The target is an ArsR-type helix-turn-helix domain protein from Pseudomonadota: MDEIHAVSALSALAQTSRLQVFRLLVRNGPAGLAAGDIAQKLAIPHNTLSTHLAILTRAGLLDSTRFGRSIVYRIDPEGIQQLLNHLIQDCCNGKPELCGPLLSSPSARRRTATT

The starting binder is a nanobody of 119 residues: QVQLAETGGGLVQPGGARTLSCAASESNIKIHYMGWYRQAPGKPRELVAEIYSSGLELYGDSLKGRFTISRDNAANTVNLQMNNLAPEDTALYYCNAKVVEGGEKRRYWGQGTQVTVSS

Predicted complex (target, then binder):
């Protein structure tokens, strides 16, 4: 993922309704949801939702599949992985202490009592 | 124009196993993912499994770990290993691929291969 695509993905998520749509689809899993079901669950008008889904899909964060008249949306996990890799992997270059907690085994970390 | 060729369909007894294969027509295409949907009579088409170019795998919720998707080292062929088949697995199985063309992603479907599970 190049920088232009990373900025596009971040911009797509930088809106309250689009973030809510994204998080709903993360929780829903790979089967996806039809646009009508998303609109109902989030109480978003259908025309507004259609625009949000298009923005998220163009940014590589969602995938869609047409089944007749129905369009089903789901997370594109590779798009998410590429965005996270862009944000974190460059940060770790030459500075492993900045990215160590994000890249190492998460369950073994002990909280240091400071406050 | 990408074409997808499915093989491996046919009749199988309950509890049996079968491998489906799908090959893309061109070797120099950029594939985002390839995989399988299925459609039983009178039911909507549902996700079976998909594998991304990164090797990341997605599975449909109803498969209970009985199916495994894999990618040939040639990168443009995917296989679906189906184990412990039951009558509810009877369906037309469609290969699909999401291909990156000119900066856009386009979906292609195969014609489908029938898997029938009956005694």
């Amino acid at each position: 993922m190049d920088e232009i695509h990373a900025v596009s993905a971040l911009s797509a998520l930088a809106q309250t309704s689009r973030l809510q749509v994204f998080r709903l689809l993360v929780r829903n899993g790979p089967a996806g949801l039809a646009a009508g079901d998303i609109a109902q669950k989030l109480a978003i008008p259908h025309n507004t939702l259609s625009t949000h889904l298009a923005i998220l899909t163009r940014a590589g964060l969602l995938d869609s599949t047409r089944f007749g008249r129905s369009i089903v949306y789901r997370i594109d996990p590779e798009g998410i992985q590429q965005l996270l890799n862009h944000l974190i992997q460059d940060c770790c270059n030459g500075k492993p202490e900045l990215c160590g907690p994000l890249l190492s085994s998460p369950s073994a970390r002990r909280r240091t009592a400071t406050t | 124009q990408v074409q997808l060729a499915e093989t491996g369909g046919g009749l199988v007894q309950p509890g049996g196993a079968r491998t489906l294969s799908c090959a893309a027509s061109e070797s120099n295409i950029k594939i985002h993912y390839m995989g399988w949907y299925r459609q039983a009579p009178g039911k909507p088409r549902e996700l079976v499994a998909e594998i991304y170019s990164s090797g990341l795998e997605l599975y449909g919720d109803s498969l209970k770990g009985r199916f495994t998707i894999s990618r040939d080292n040639a990168a443009n062929t995917v296989n679906l290993q189906m184990n412990n088949l039951a009558p509810e697995d009877t369906a037309l199985y469609y290969c699909n691929a999401k291909v990156v063309e000119g900066g856009e992603k386009r979906r292609y479907w195969g014609q489908g291969t029938q898997v029938t599970v009956s005694s």

All structures and binding changes here are computed predictions, not laboratory measurements. Residues are numbered sequentially along each chain, not by an antibody scheme.

The site on the target spans strand residues Asp63 to Phe67 and Arg74, loop residues Pro30, Ala31 and Asp76, and helix residues Pro77, Glu78 and Gln81. The binder's CDR1 and CDR3 loops reach Asp63 and Asp76, CDR2 covers Arg74 and Pro77, and framework residues lie against Phe67 and Pro30. Each step edits the best design so far, called the parent.

## Step 1: Position 54

What happens when the binder's small CDR2 serine becomes a long cation, in Ser54Arg?

Result: Predicted binding is essentially unchanged. Ser54 only grazes the target's Glu78 and Gln81. Arginine packs against Glu78 but forms no salt bridge, so an opposite charge nearby is apparently not enough. The parent stays.

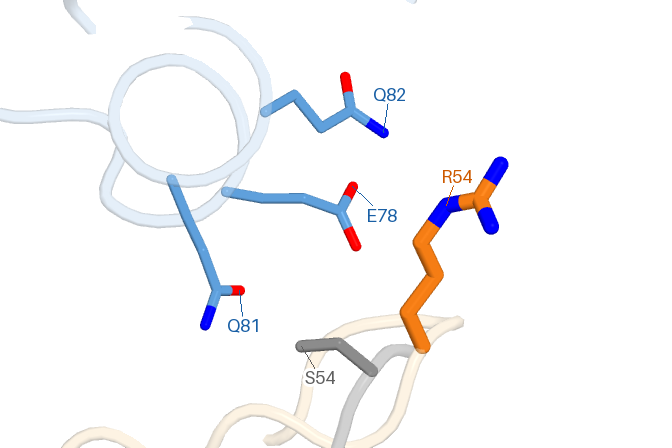
Ser54Arg beside target Glu78, Gln81 and Gln82, with the old side chain gray, the new one orange and target residues blue. The close-ups each come from a single predicted structure, whose polar contacts are dashed; the description keeps to bonds found in a majority of the models.

## Step 2: Position 59

How does Tyr59Glu, trading a CDR2 ring for an acid, affect the binder?

Result: It is predicted to bind about as well as before. Both side chains merely brush the target's Pro30. Elsewhere, the binder's Leu56 and Leu58 gain packing while Tyr52 and Lys105 lose polar links, with no net benefit. The edit is dropped.

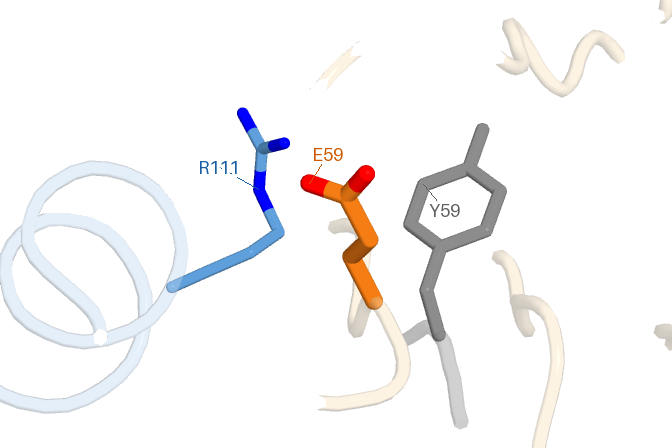
Tyr59Glu, shown with target Arg111.

## Step 3: Position 56

Does it matter where a CDR2 side chain branches, as in Leu56Ile?

Result: The variant is predicted to bind more tightly. Leucine packs only on the target's Pro77, whereas isoleucine also reaches Glu78 and Gln81, and the binder's Ser54 settles against Glu78. Branching nearer the backbone probably fits the start of this helix better. This becomes the parent.

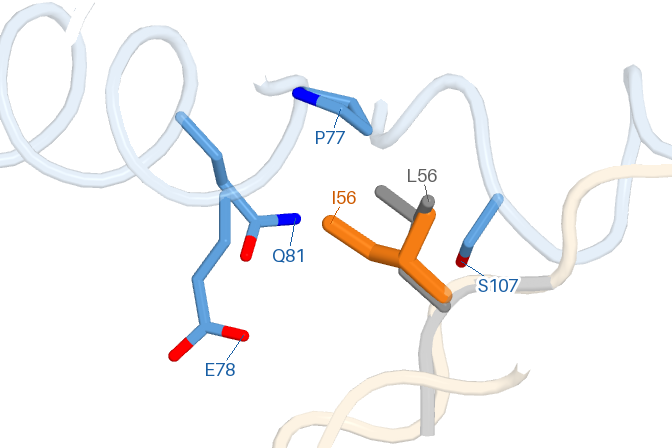
Leu56Ile near target Pro77, Glu78 and Gln81, with the old binder laid onto the new pose.

## Step 4: Position 52

What follows from Tyr52Asn, which puts a short amide in place of a CDR2 ring?

Result: This is expected to be a much weaker binder. Tyr52 hydrogen-bonds to the target's Arg74 and packs on Pro77 and Glu78, while asparagine scarcely reaches Glu78. The binder's His32 and Tyr33 also lose their bonds to Asp76 and Asp63, suggesting that the ring steadies the wider interface. Tyr52 stays.

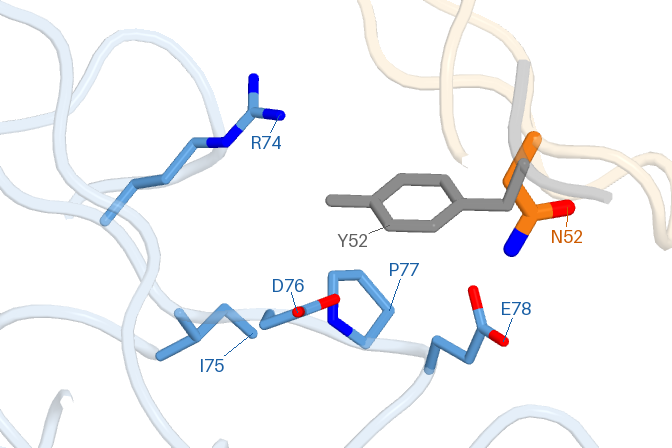
Tyr52Asn with target Arg74, Asp76, Pro77 and Glu78.

## Step 5: Position 32

In CDR1, what does the larger ring of His32Tyr do?

Result: The predicted effect is positive. Tyrosine keeps histidine's hydrogen bond to the target's Asp76 and its packing on Glu78, and adds packing on Asp76. Covering more surface while retaining a donor may explain the gain. The edit is carried forward.

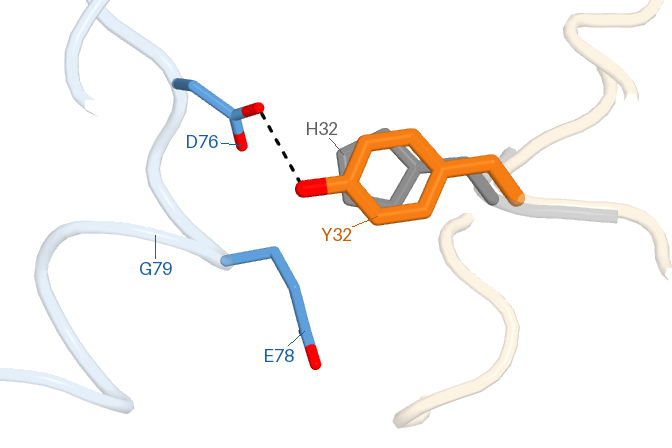
His32Tyr with target Asp76, Glu78 and Gly79.

## Step 6: Position 32 again

What if Tyr32Phe removes just the hydroxyl from that ring?

Result: The edit is expected to hurt. Phenylalanine still packs on the target's Asp76 and Glu78 but cannot hydrogen-bond to Asp76, and the binder's Ser54 loses a bond to Glu78. A ring between two acids seems to need a donor, which both tyrosine and histidine offer. The parent keeps Tyr32.

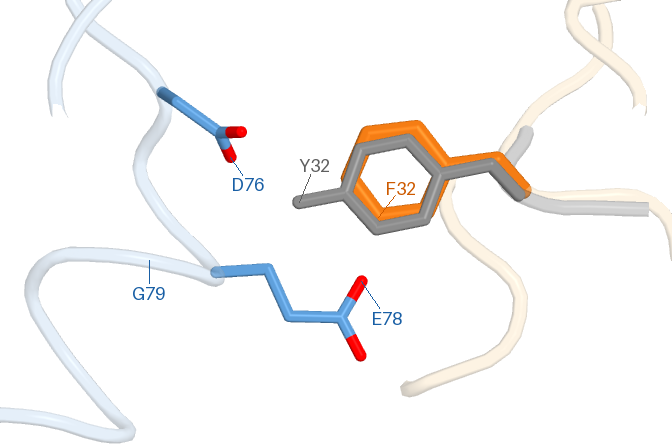
Tyr32Phe with target Asp76, Glu78 and Gly79.

## Step 7: Position 59 again

How does the same hydroxyl removal play out in CDR2, with Tyr59Phe?

Result: No real change in binding is predicted. Either ring makes only glancing contact with the target's Pro30, so this hydroxyl apparently has no interface job to lose. The parent is unchanged.

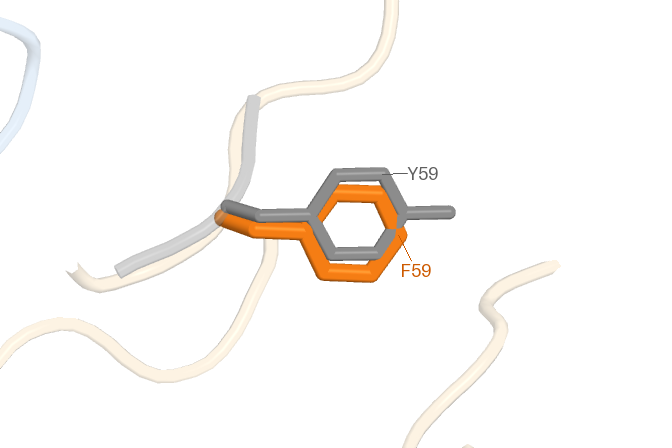
Tyr59Phe, with no target residue close enough to be drawn.

## Step 8: Four CDR2 positions

What comes of making Tyr52His/Ser54Arg/Ile56Met/Leu58Phe together?

Result: The variant is predicted to bind far worse. It cannot be placed reliably on the target, so its contacts are unknown. In the parent, the binder's Tyr52, Ile56 and Leu58 all pack on the target's Pro77. Reshaping all three may spoil that fit, though no single edit can be blamed. None is kept.

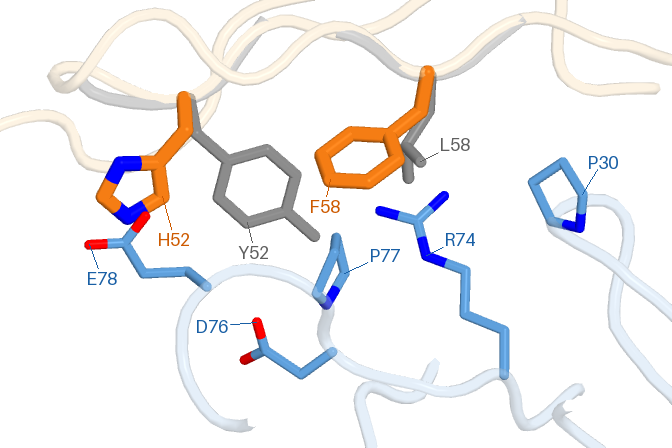
Tyr52His and Leu58Phe near target Pro30, Arg74 and Pro77, with the variant laid onto the parent's pose.

## Step 9: Position 107

What is the effect of Arg107Asn, which shortens and neutralizes a CDR3 side chain?

Result: Predicted binding holds about level. Arginine makes a salt bridge with the target's Asp63, hydrogen-bonds to the Ser64 backbone and Thr65, and packs on Thr65. Asparagine only skims Ser64 and Thr65. The contacts do not explain why so large a loss costs so little. The parent stays.

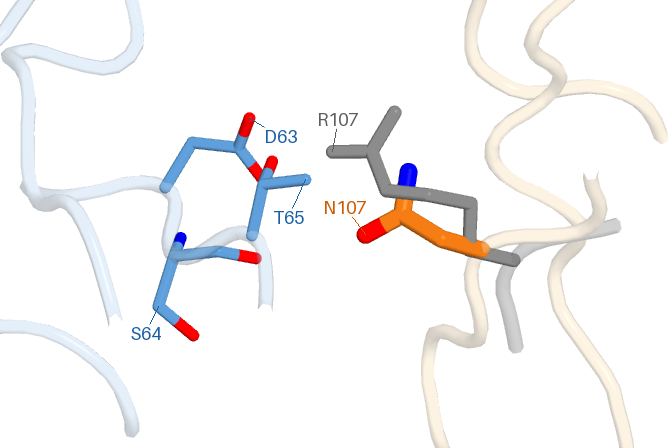
Arg107Asn with target Asp63, Ser64 and Thr65.

## Step 10: Position 56 again

How does the binder respond to an acid in CDR2, with Ile56Asp?

Result: It is predicted to bind much more weakly. Isoleucine's packing on the target's Pro77 and Glu78 disappears, and aspartate sits close to the negative Glu78. Lost nonpolar contact and charge repulsion probably both contribute. Ile56 is retained.

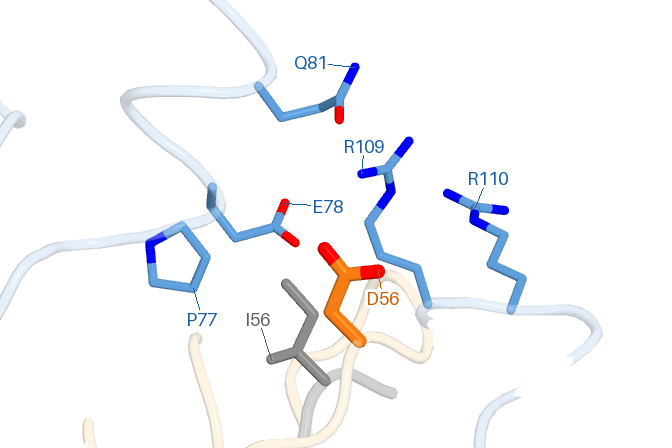
Ile56Asp with target Pro77, Glu78 and Gln81.

## Step 11: Position 52 again

What does Tyr52Ser do, keeping a hydroxyl in CDR2 without the ring?

Result: The predicted effect is negative. Serine finds a hydrogen bond to the target's Glu78 but gives up the Arg74 bond and the packing on Pro77 and Glu78. The binder's Tyr33 switches from Asp63 to Asp76, and Lys105 loses its salt bridge. As with asparagine, a small polar group seems a poor substitute for the ring. The edit is dropped.

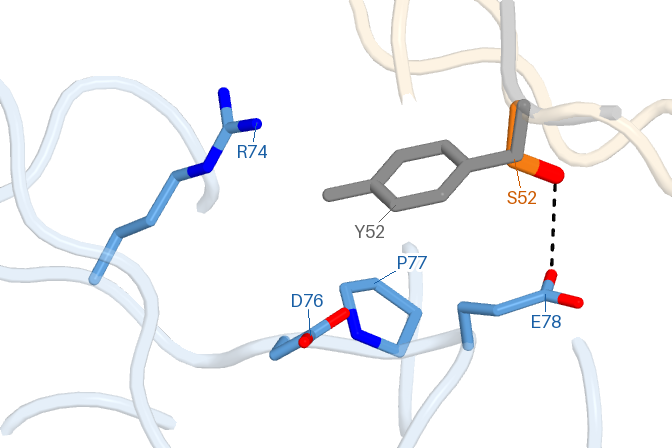
Tyr52Ser with target Arg74, Asp76, Pro77 and Glu78.

## Step 12: CDR1 and CDR2

What happens with Asn28Ser/Tyr33Phe/Tyr52Phe/Ile56Leu, two edits in each loop?

Result: A much weaker binder is expected. Position 28 has no lasting contact either way. The two phenylalanines keep their packing but lose the hydrogen bonds to the target's Asp63 and Arg74, and Leu56 touches only Pro77. Step 3 suggests that leucine accounts for part of the loss, but the other edits cannot be separated. The parent stays.

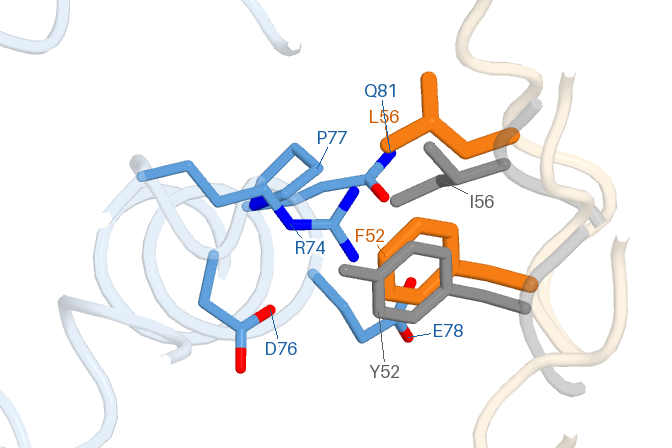
Tyr52Phe and Ile56Leu with target Arg74, Pro77, Glu78 and Gln81.

## Step 13: Position 98

What about Lys98Gln, swapping a CDR3 charge for a neutral amide?

Result: The variant is predicted to bind worse. Lysine forms a salt bridge with the target's Asp63 and a hydrogen bond to the Ser64 backbone, whereas glutamine manages only a hydrogen bond to Asp63. Charge and reach appear to matter more here than at position 107. Lys98 is kept.

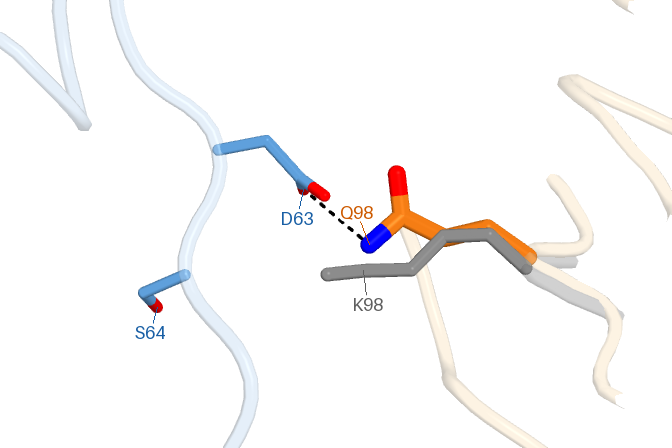
Lys98Gln with target Asp63 and Ser64.

## Step 14: All three loops

How does the combination Tyr32His/Glu50Asp/Tyr52Phe/Arg107His fare?

Result: It is expected to be a stronger binder. His32 hydrogen-bonds to both Asp76 and Glu78 of the target, where tyrosine bonded only to Asp76. Asp50 preserves the salt bridge to Arg74. Phe52 keeps only the packing on Pro77, and His107 only that on Thr65. The binder's Ser53 gains a bond to Glu78 as Ser54 loses one.

With so many contacts given up, the gain has no clear explanation, and no single edit earns the credit. It does show that the hydroxyl at position 52 is dispensable in this setting. All four edits pass into the new parent.

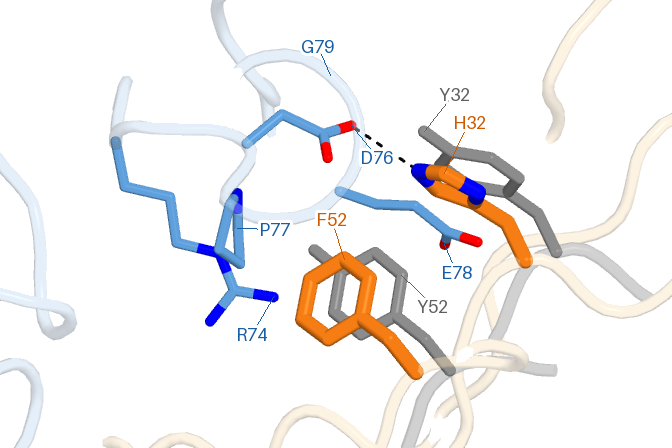
Tyr52Phe and Tyr32His with target Arg74, Asp76, Pro77 and Glu78.

## Step 15: Position 52 in the new parent

What if the CDR2 ring becomes an acid, in Phe52Asp?

Result: The edit is expected to hurt greatly. Phenylalanine packs on the target's Pro77, while the variant has no dependable docked position. Removing the ring and placing a negative charge near Asp76 and Glu78 are plausible causes. Phe52 stays.

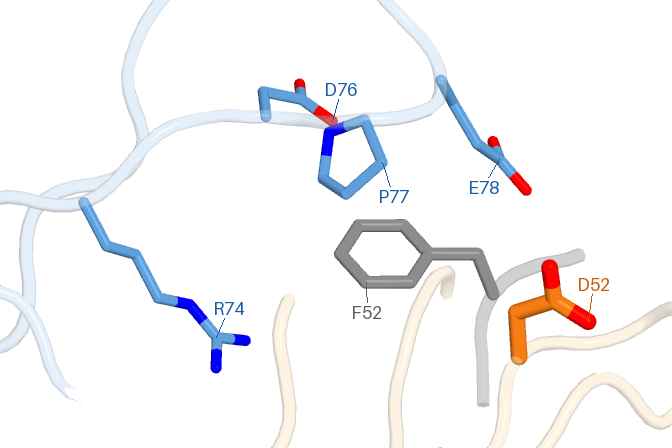
Phe52Asp with target Arg74, Asp76, Pro77 and Glu78.

## Step 16: CDR1 and CDR2 again

What follows from Tyr33Trp/Ser53Ile/Gly55Pro/Tyr59Asn, one edit in CDR1 and three in CDR2?

Result: Far weaker binding is predicted. How this variant would sit on the target is uncertain. The edits replace Tyr33 and Ser53, which hydrogen-bond to the target's Asp63 and Glu78. Gly55 makes no steady contact, but proline there could distort the loop. The cause cannot be isolated, and the set is discarded.

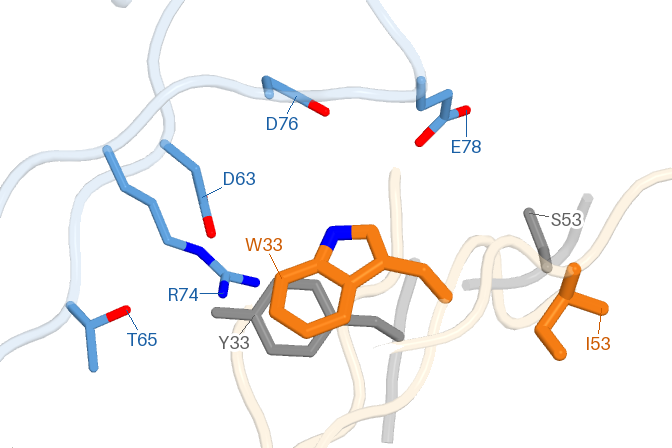
Tyr33Trp and Ser53Ile with target Asp63, Arg74, Asp76 and Glu78.

## Step 17: Position 53

What does a positive charge in CDR2 bring, through Ser53Arg?

Result: The predicted effect is neutral. Serine hydrogen-bonds to the target's Glu78, and arginine does so through its backbone, without a salt bridge. Small contact gains and losses elsewhere seem to cancel. As at position 54, the added charge brings no benefit, and the parent stays.

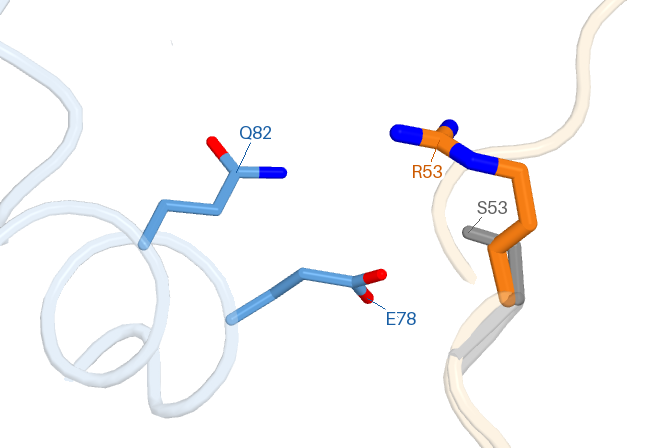
Ser53Arg with target Glu78 and Gln82.

## What the predictions favor

The best design comes from step 14 and is predicted to bind far better than the start, with a confidently modelled interface. It carries Glu50Asp/Tyr52Phe/Leu56Ile/Arg107His, with position 32 back to histidine.

Its sequence is: QVQLAETGGGLVQPGGARTLSCAASESNIKIHYMGWYRQAPGKPRELVADIFSSGIELYGDSLKGRFTISRDNAANTVNLQMNNLAPEDTALYYCNAKVVEGGEKRHYWGQGTQVTVSS

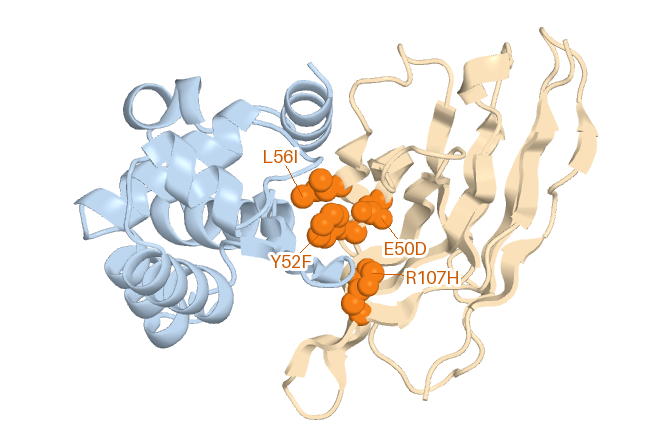
The whole final complex, with the target pale blue, the binder pale orange and side chains that differ from the start as orange spheres.

The predictions favor nonpolar cover over the target's Pro77: a tyrosine or phenylalanine ring at binder position 52 and isoleucine at 56, with Leu58 alongside. Around this patch they favor matched polar partners, namely a hydrogen-bonding ring at 32 for Asp76 and lysine at 98 for Asp63 and the Ser64 backbone.

The best design also keeps an acid at 50 against the target's Arg74, Tyr33 on Asp63, Lys105 on Asp76, and the framework's Tyr37, Arg45 and Trp109 on Phe67, though none of these is tested alone. Binder positions 53, 54, 59 and 107 tolerate the single edits tried, without predicted gain.

The changes to avoid are small polar residues at 52, acids at 52 or 56, and loss of the donor at 32 or the charge at 98.